Side-chain swaps in a nanobody against a Bacillota molybdenum cofactor cytidylyltransferase

The starting design is a 117-residue nanobody (VHH) modelled against a loop and neighbouring helices of the target, a molybdenum cofactor cytidylyltransferase from Bacillota.

Target sequence: MEVEGIVLAAGLSTRTGDNYKMSLDIDGKSIIERCIEGMYDVCSKIIVVGGHRIEEIHSILSRYNKVKVVYNENYRDGMFSSVKEGVRHITKERFFFTPGDYPIINKNTYNAILKIDSDIVIPRFNERKGHPILIKSYLIEDLLNNCNYTSLRDFVRSKYAIIIDVNDSGVLKDVDTMEDYDSVMKIVLDNKENMIKKLQITI

Starting nanobody, numbered sequentially: QVQLQESGGGLVQAGGSLRLSCKASGITSSILYATWYRQAPGKERELVALISILGSIITVDSVKGRFTISRDNVQNTVYLEMNNLKPEDTAVYYCNAGFVGIRGSYWGQGTQVTVSS

Backbone model:
């Protein structure tokens, strides 16, 4: 049951000021490293689609032997162009998709999604759909060749999908602003303290 | 290259106070976050407190109300005010910080705090 992953890292990162958000550190690991590590153990290969700052992405991810960084020369055309570039590199029967700015998706969420047999599987937390999305690879030809899609959302809406509820707020937690960064940092460190509390006190 | 230097440790009687400092040098960018950790002999290094660039603070329960983290962005210095010290606070205290526009984080060499009964 091998699955591959697609992670998008081609955006311009304009809402975090002068900071490239994929390289921002949270407790010793960058945003993009945390995103990769969420799916690392379940995926046989992870395709990271870079664009604007591809050299920095290569440098950060060089230690991950399952990661293949690919360049989307059309990254200025928007996120959907990066999705299309990523799926060209898929070789397994299913793949995960997530933007690279989701650093706290739980590993258990990936495992829960993998158990569902559907063309598309989408996680939900607190009535909101999130990431990662699991997609069957036979749909790639339609995604690439159907000129009526203008976004991944258009493609997903045209297909049957199973929505599963997960106990993981990380499926909704992207880092787009420095306020988002602070919120995610707090969650990461609160999770470490809560593990200590569980050894002493059960709530 | 970035260097963190802790100071302010030492020997203090139980109930006493210390102020630790962590000064960053070799850097022109702002502190993205700073963290104090401590490590007692034979134990794992543990989080004590964190302050972020937006001023969000995390303090572990064992030191809440006794320890306060703060920073001075002009001097690129982070502080840990430690009050009502207890013998179980005895440890080497380490500063860790990340910086805007710089990958990864940096560690100081540590400063010893010893609280006698």
């Amino acid at each position: 049951m091998e699955v591959e992953g697609i992670v998008l890292a081609a955006g311009l990162s304009t809402r975090t000021g002068d900071n490239y958000k994929m390289s921002l550190d949270i407790d010793g690991k960058s945003i993009i490293e945390r995103c990769i590590e969420g799916m690392y153990d379940v995926c046989s290969k992870i395709i990271v689609v870079g664009g604007h700052r591809i050299e920095e992405i290569h440098s950060i991810l060089s230690r991950y032997n399952k990661v293949k960084v690919v360049y989307n020369e059309n990254y200025r055309d928007g996120m959907f162009s990066s999705v299309k570039e990523g799926v060209r590199h898929i070789t397994k029967e299913r793949f995960f998709f997530t933007p690279g700015d989701y650093p706290i998706i739980n590993k258990n969420t990936y495992n829960a999604i993998l158990k569902i047999d559907s063309d598309i599987v989408i996680p939900r937390f607190n009535e909101r759909k999130g990431h990662p999305i699991l997609i069957k690879s036979y749909l790639i030809e339609d995604l690439l060749n159907n000129c009526n899609y203008t976004s991944l959302r258009d493609f997903v809406r045209s297909k049957y999908a199973i929505i599963i509820d997960v106990n993981d707020s990380g499926v909704l937690k992207d880092v787009d602003t420095m306020e988002d960064y602070d919120s995610v940092m707090k969650i990461v460190l609160d999770n470490k303290e809560n593990m200590i509390k569980k050894l002493q006190i059960t709530i | 290259q970035v260097q963190l230097q802790e100071s302010g440790g030492g020997l203090v009687q139980a109930g006493g106070s210390l102020r630790l400092s962590c000064k960053a040098s070799g850097i022109t960018s702002s502190i993205l976050y700073a963290t104090w950790y401590r490590q007692a002999p034979g134990k794992e290094r543990e989080l004590v407190a964190l302050i972020s660039i937006l001023g969000s603070i995390i303090t572990v329960d064992s030191v809440k109300g006794r320890f306060t983290i703060s920073r001075d962005n002009v001097q690129n210095t982070v502080y840990l005010e430690m009050n009502n010290l207890k013998p179980e606070d005895t440890a080497v205290y380490y500063c860790n910080a990340g910086f805007v526009g710089i990958r990864g984080s940096y560690w100081g060499q540590g400063t010893q705090v010893t609280v006698s009964s």

In CDR1, L32 and Y33 bridge the target's L24–G28 loop and its helical residues Y181 and M185. CDR2 and framework L47 lie along that helix, from M178 to L189, with binder S52 and S56 hydrogen-bonding to target D182. Framework Y37 bonds to target D27, and R103 in CDR3 reaches target S59 and I60. All structures and effects are computed, and none is confirmed by experiment. Each mutant is compared with its parent, the best design up to that point.

1. I58M changes a CDR2 residue that rests on target K186. The swap is predicted to be beneficial and is carried forward. Methionine keeps K186 and adds target D190, probably because its unbranched chain reaches farther along the helix. Binder S56 also shifts its hydrogen bond from D182 to K186.

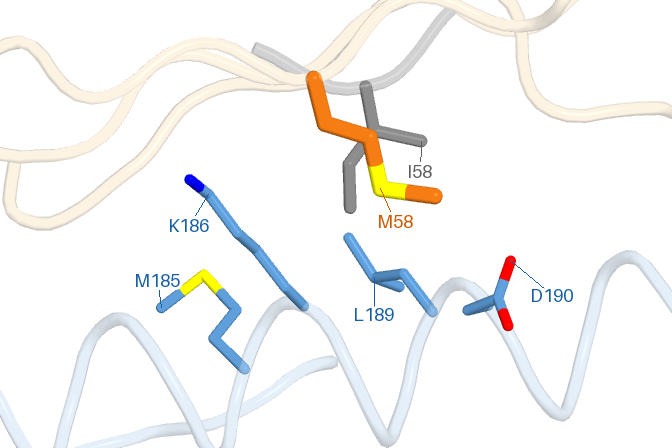
I58M beside target M185, K186, L189 and D190, with the old side chain gray, the new one orange and target residues blue. Each close-up shows one of several predicted models, with close polar atoms joined by dashes; only those that persist from model to model count as bonds in the text.

2. L54D alters the CDR2 leucine lying against target M178, E179 and D182. It is predicted to be strongly deleterious, and no reliable binding pose emerges. Aspartate likely sacrifices nonpolar contact while bringing negative charge to two acidic residues.

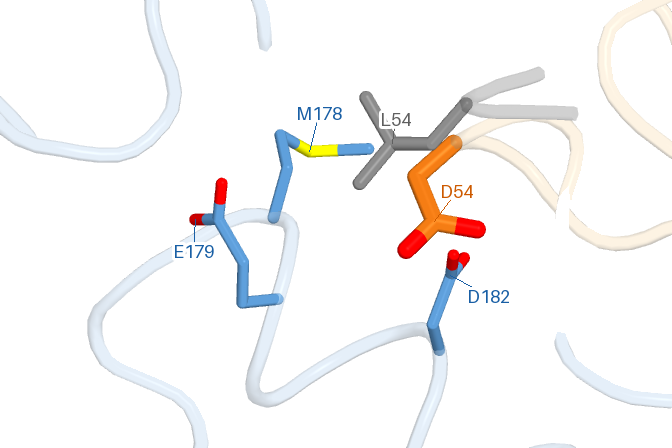
L54D, overlaid on the parent's pose, with target M178, E179 and D182.

3. S105D replaces a CDR3 serine that only grazes target D25 and G28. The mutant is expected to be a much weaker binder. D105 contacts G28 but sits near D25, and two hydrogen bonds disappear: binder Y33 to the G28 backbone, and the binder G104 backbone to D25. Charge repulsion plausibly unsettles both.

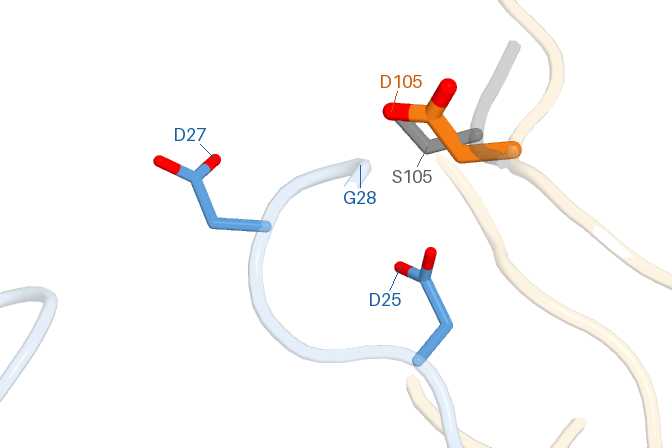
S105D with target D25, D27 and G28.

4. L32E and M58K come together. L32 packs against target L24, D25 and Y181, and M58 against K186 and D190. The pair is predicted to be highly deleterious, leaving the pose uncertain. Glutamate may clash electrostatically with D25, and lysine with K186, but their effects cannot be separated.

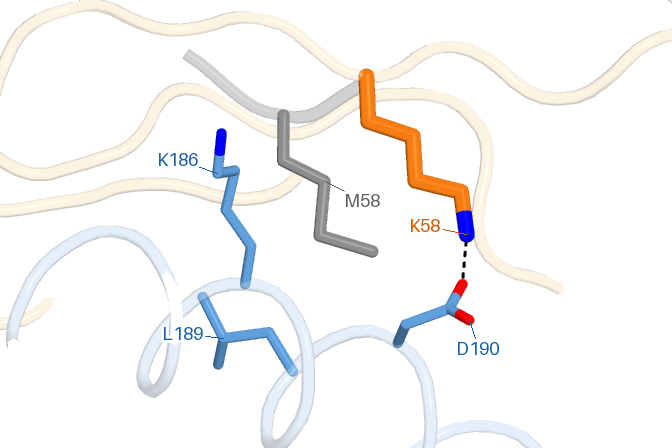
M58K with target K186, L189 and D190.

5. Y33W is paired with G104P. Y33 contacts target M185 and D25 and hydrogen-bonds to D25 and the D27 and G28 backbone, while the G104 backbone bonds to D25. A far weaker binder is expected, with no dependable pose. Tryptophan lacks the hydroxyl and proline the backbone NH, so either could break the bonding to this loop.

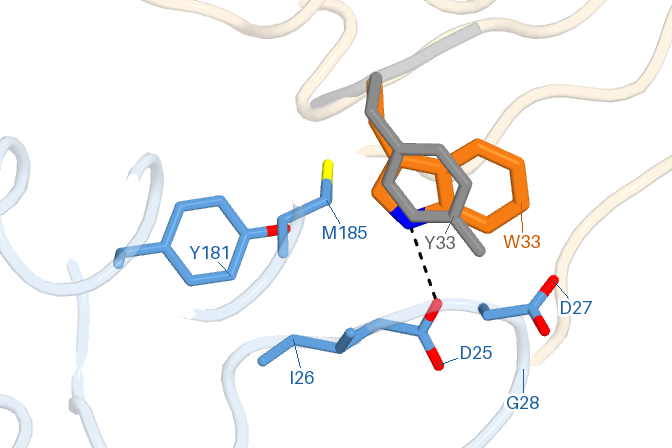
Y33W with target D25–G28, Y181 and M185.

6. L32W and I57Y enlarge the leucine on target L24, D25 and Y181 and a CDR2 residue that just brushes K186. The combination is predicted to be strongly deleterious, and its placement is unresolved. Tryptophan may overfill the space at 32, although Y57 could also contribute.

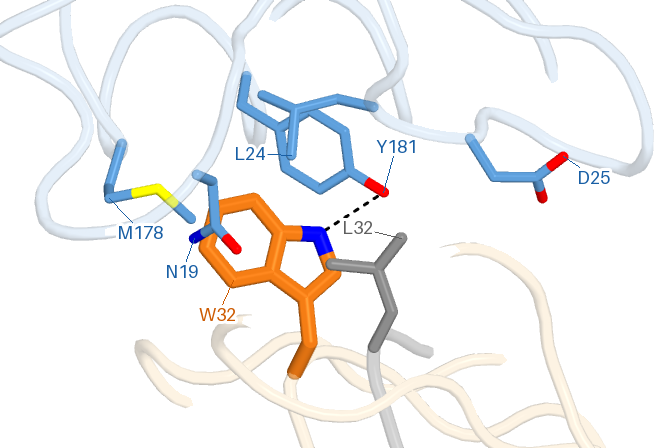
L32W with target N19, L24, D25, M178 and Y181.

7. S105L puts a nonpolar side chain where serine skims target D25 and G28. The mutant is expected to be a weaker binder. Leucine packs against D25, D27 and G28, and binder S56 regains its bond to D182. However, binder L32 and Y33 lose their packing on D25, and Y33 its bond to G28, suggesting that the new contact displaces more useful ones.

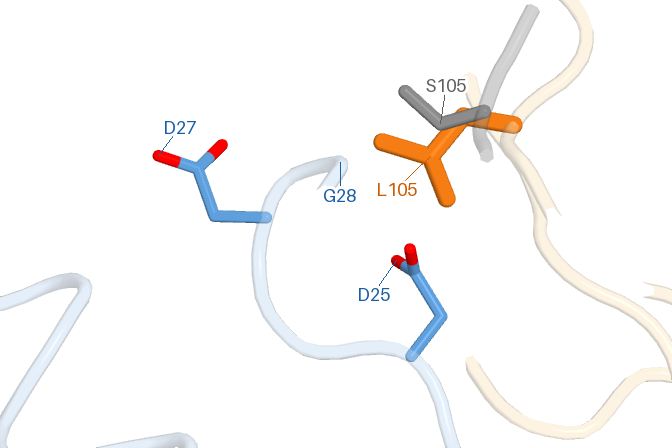
S105L with target D25, D27 and G28.

8. S105N exchanges the same lightly touching serine for an amide. It is predicted to be beneficial and joins I58M in the parent. Asparagine makes only marginal contact with target D25, D27 and G28, which does not explain the gain. A neutral polar group may suit this acidic loop better than aspartate's charge or leucine's nonpolar bulk.

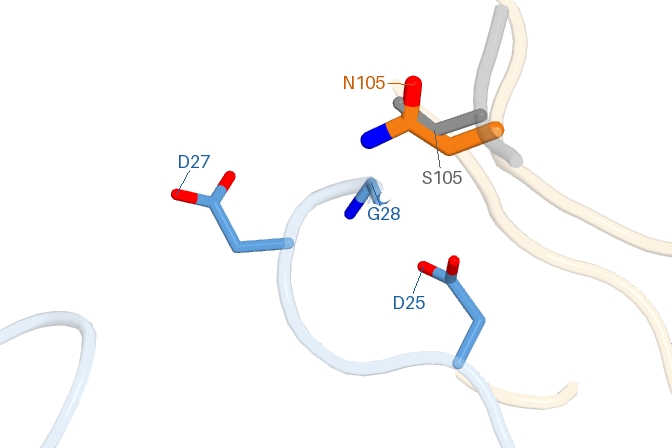
S105N with target D25, D27 and G28.

9. Y33K accompanies G104N. In this parent, Y33 bonds to target D25 and the D27 backbone and packs on D25 and M185, while G104 lightly touches D25. The mutant is expected to bind far more weakly and has no well-defined pose. Lysine complements the loop's charge but may be a poor substitute for the ring, and a side chain at 104 may crowd D25.

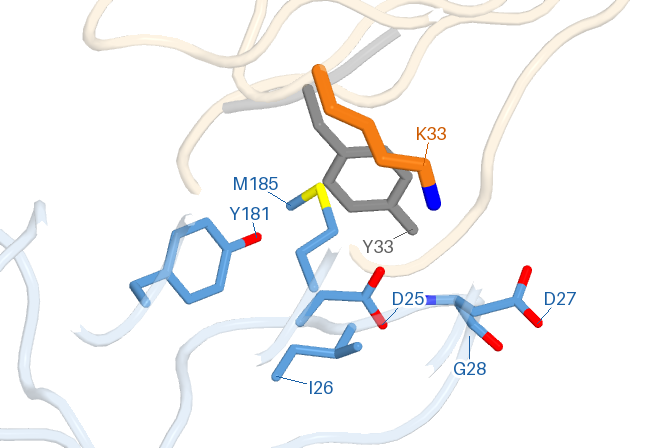
Y33K with target D25–G28, Y181 and M185.

10. S56D changes the CDR2 serine that hydrogen-bonds to target K186. The swap is predicted to be severely deleterious, with no trustworthy pose. Aspartate could in principle pair with K186, but repulsion from nearby D182 may outweigh that attraction.

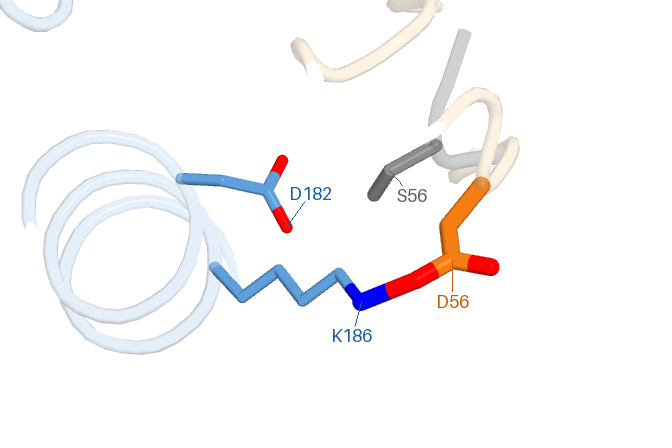
S56D with target D182 and K186.

11. L32V and Y33W alter adjacent CDR1 residues, the first resting on target L24 and Y181, the second spanning D25, D27 and M185. A much weaker binder is expected, and the complex cannot be modelled with confidence. Valine's shorter reach and the loss of the tyrosine hydroxyl are both plausible causes.

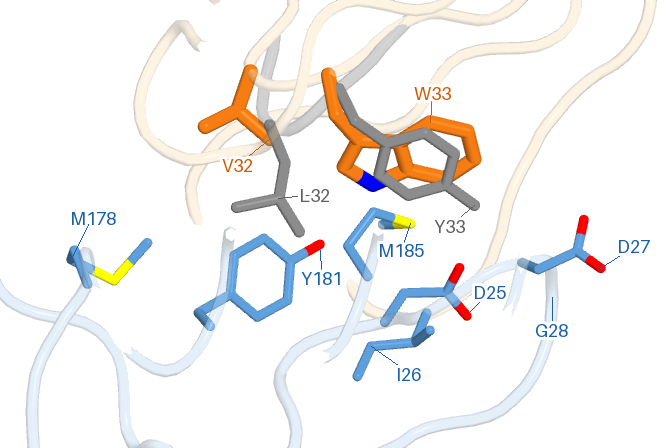
Y33W and L32V, overlaid on the parent's pose, with target D25–G28, M178, Y181 and M185.

12. Y33F removes the hydroxyl that bonds to the target loop, and R103M replaces the arginine lying on target I60. Together they are predicted to be strongly deleterious, again without a reliable pose. Keeping a ring at 33 is not enough in this pairing, though the loss of arginine may matter as much as the hydroxyl.

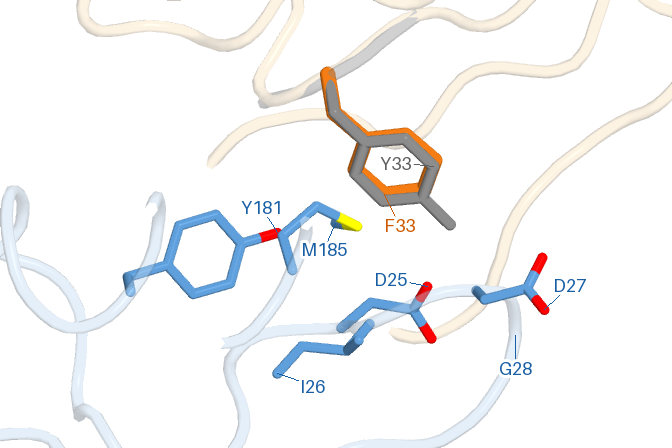
Y33F, overlaid on the parent's pose, with target D25–G28, Y181 and M185.

13. L32F and Y33N move the aromatic ring one position along CDR1, changing the contacts with target L24 and Y181 and with D25, D27 and M185. The mutant is expected to be a far weaker binder, and its pose is undetermined. Asparagine is probably too short to span loop and helix, while phenylalanine may fit poorly at 32.

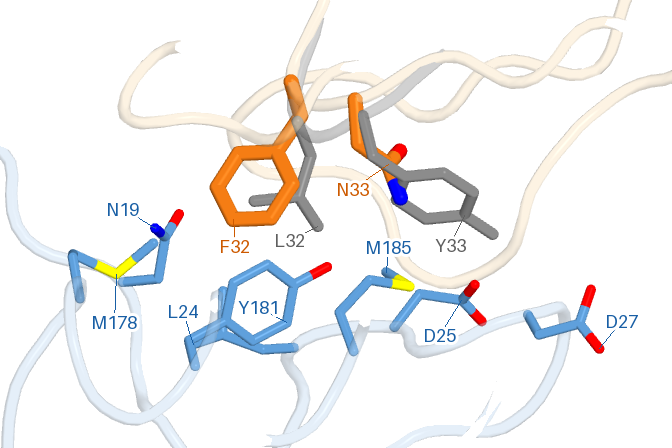
Y33N and L32F, overlaid on the parent's pose, with target N19, L24, D25, D27, M178, Y181 and M185.

14. L54V shortens the side chain covering target M178, E179 and D182. It is predicted to be highly deleterious. Valine retains M178 and D182 but loses E179. Since aspartate also fares badly here, the position seems to need both leucine's length and its nonpolar character.

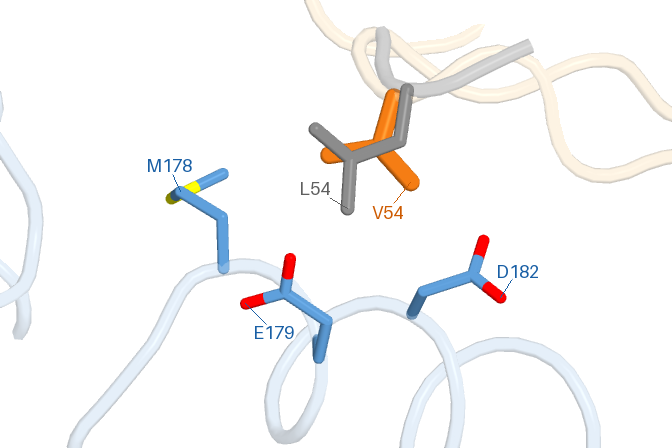
L54V with target M178, E179 and D182.

15. L32N substitutes a polar residue of similar size for the leucine on target L24 and Y181. A much weaker binder is expected, with no credible pose. As a single swap, it shows that position 32 matters in its own right, probably through hydrophobic packing.

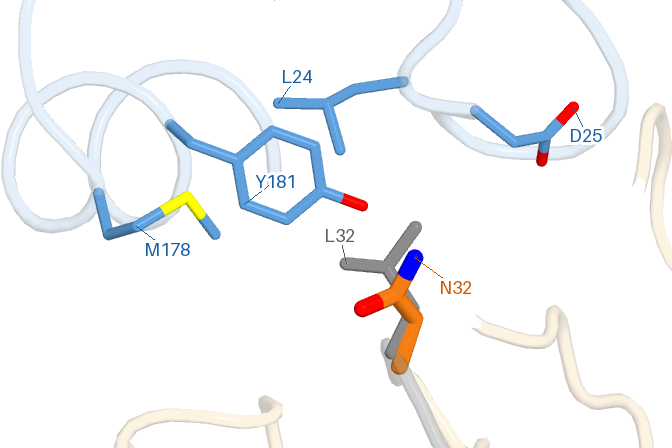
L32N, overlaid on the parent's pose, with target L24, D25, M178 and Y181.

16. L50Y and S52G change two CDR2 residues: L50 packs on target M185 and L189, and S52 hydrogen-bonds to D182. The pair is predicted to be beneficial, and both swaps are kept. Y50 retains the leucine's contacts, adds K186 and takes over the bond to D182. G52 scarcely reaches D182, and binder L54 no longer packs on it. Glycine may make room for the ring, but neither swap is tested alone.

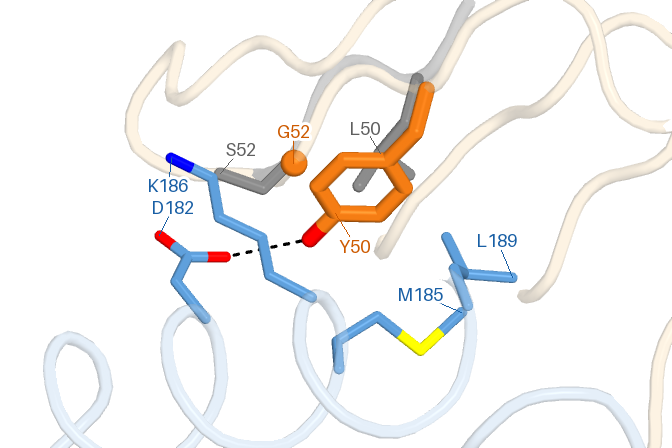
L50Y and S52G with target D182, M185, K186 and L189.

17. S56V is combined with R103I. S56 bonds to target K186, while R103 packs on I60 and bonds to the S59 and I60 backbone, close to the like-charged R63. The mutant is expected to be a much weaker binder. V56 packs on target D182 and K186, I103 on target S23, S30 and I60, and binder M58 loses K186. The added packing apparently fails to replace the hydrogen bonds, though the cost cannot be assigned to either swap.

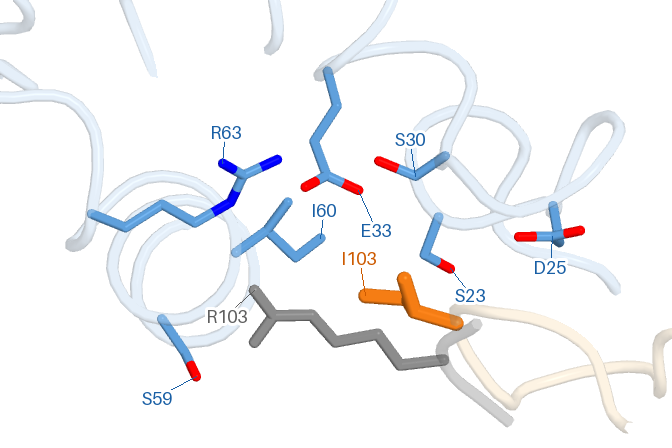
R103I with target S23, D25, S30, E33, S59, I60 and R63.

The best design overall is mutant 16, carrying L50Y, S52G, I58M and S105N. It has a confidently modelled interface and is expected to be a much stronger binder than the start.

Final sequence: QVQLQESGGGLVQAGGSLRLSCKASGITSSILYATWYRQAPGKERELVAYIGILGSIMTVDSVKGRFTISRDNVQNTVYLEMNNLKPEDTAVYYCNAGFVGIRGNYWGQGTQVTVSS

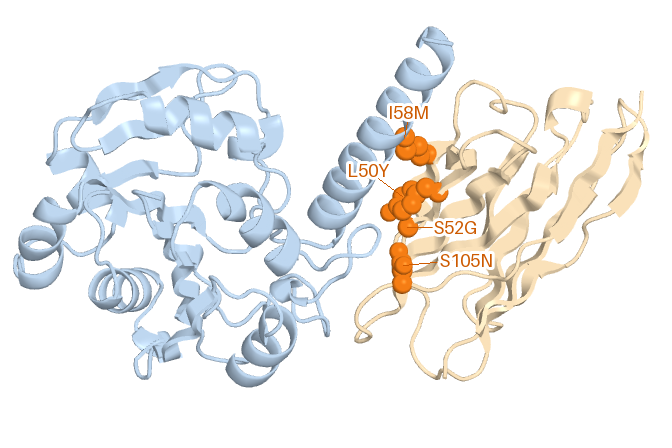
The final complex, with the target pale blue, the binder pale orange and side chains that differ from the start as orange spheres.

Along the target's M178–D190 helix, the predictions favor nonpolar side chains with enough reach, supported by neutral hydrogen-bond donors. That means leucine at binder position 54, methionine at 58, serine at 56, and tyrosine at 50 together with glycine at 52. At the target's L24–G28 loop, they favor leucine at 32 and a small, neutral polar residue at 105, with asparagine best among those tried. They also favor retaining Y33, G104 and R103, although these are changed only in double mutants. The swaps to avoid are those that add acidic side chains near target D25 or D182, shorten L54, make position 32 polar, or trade hydrogen bonds for nonpolar bulk.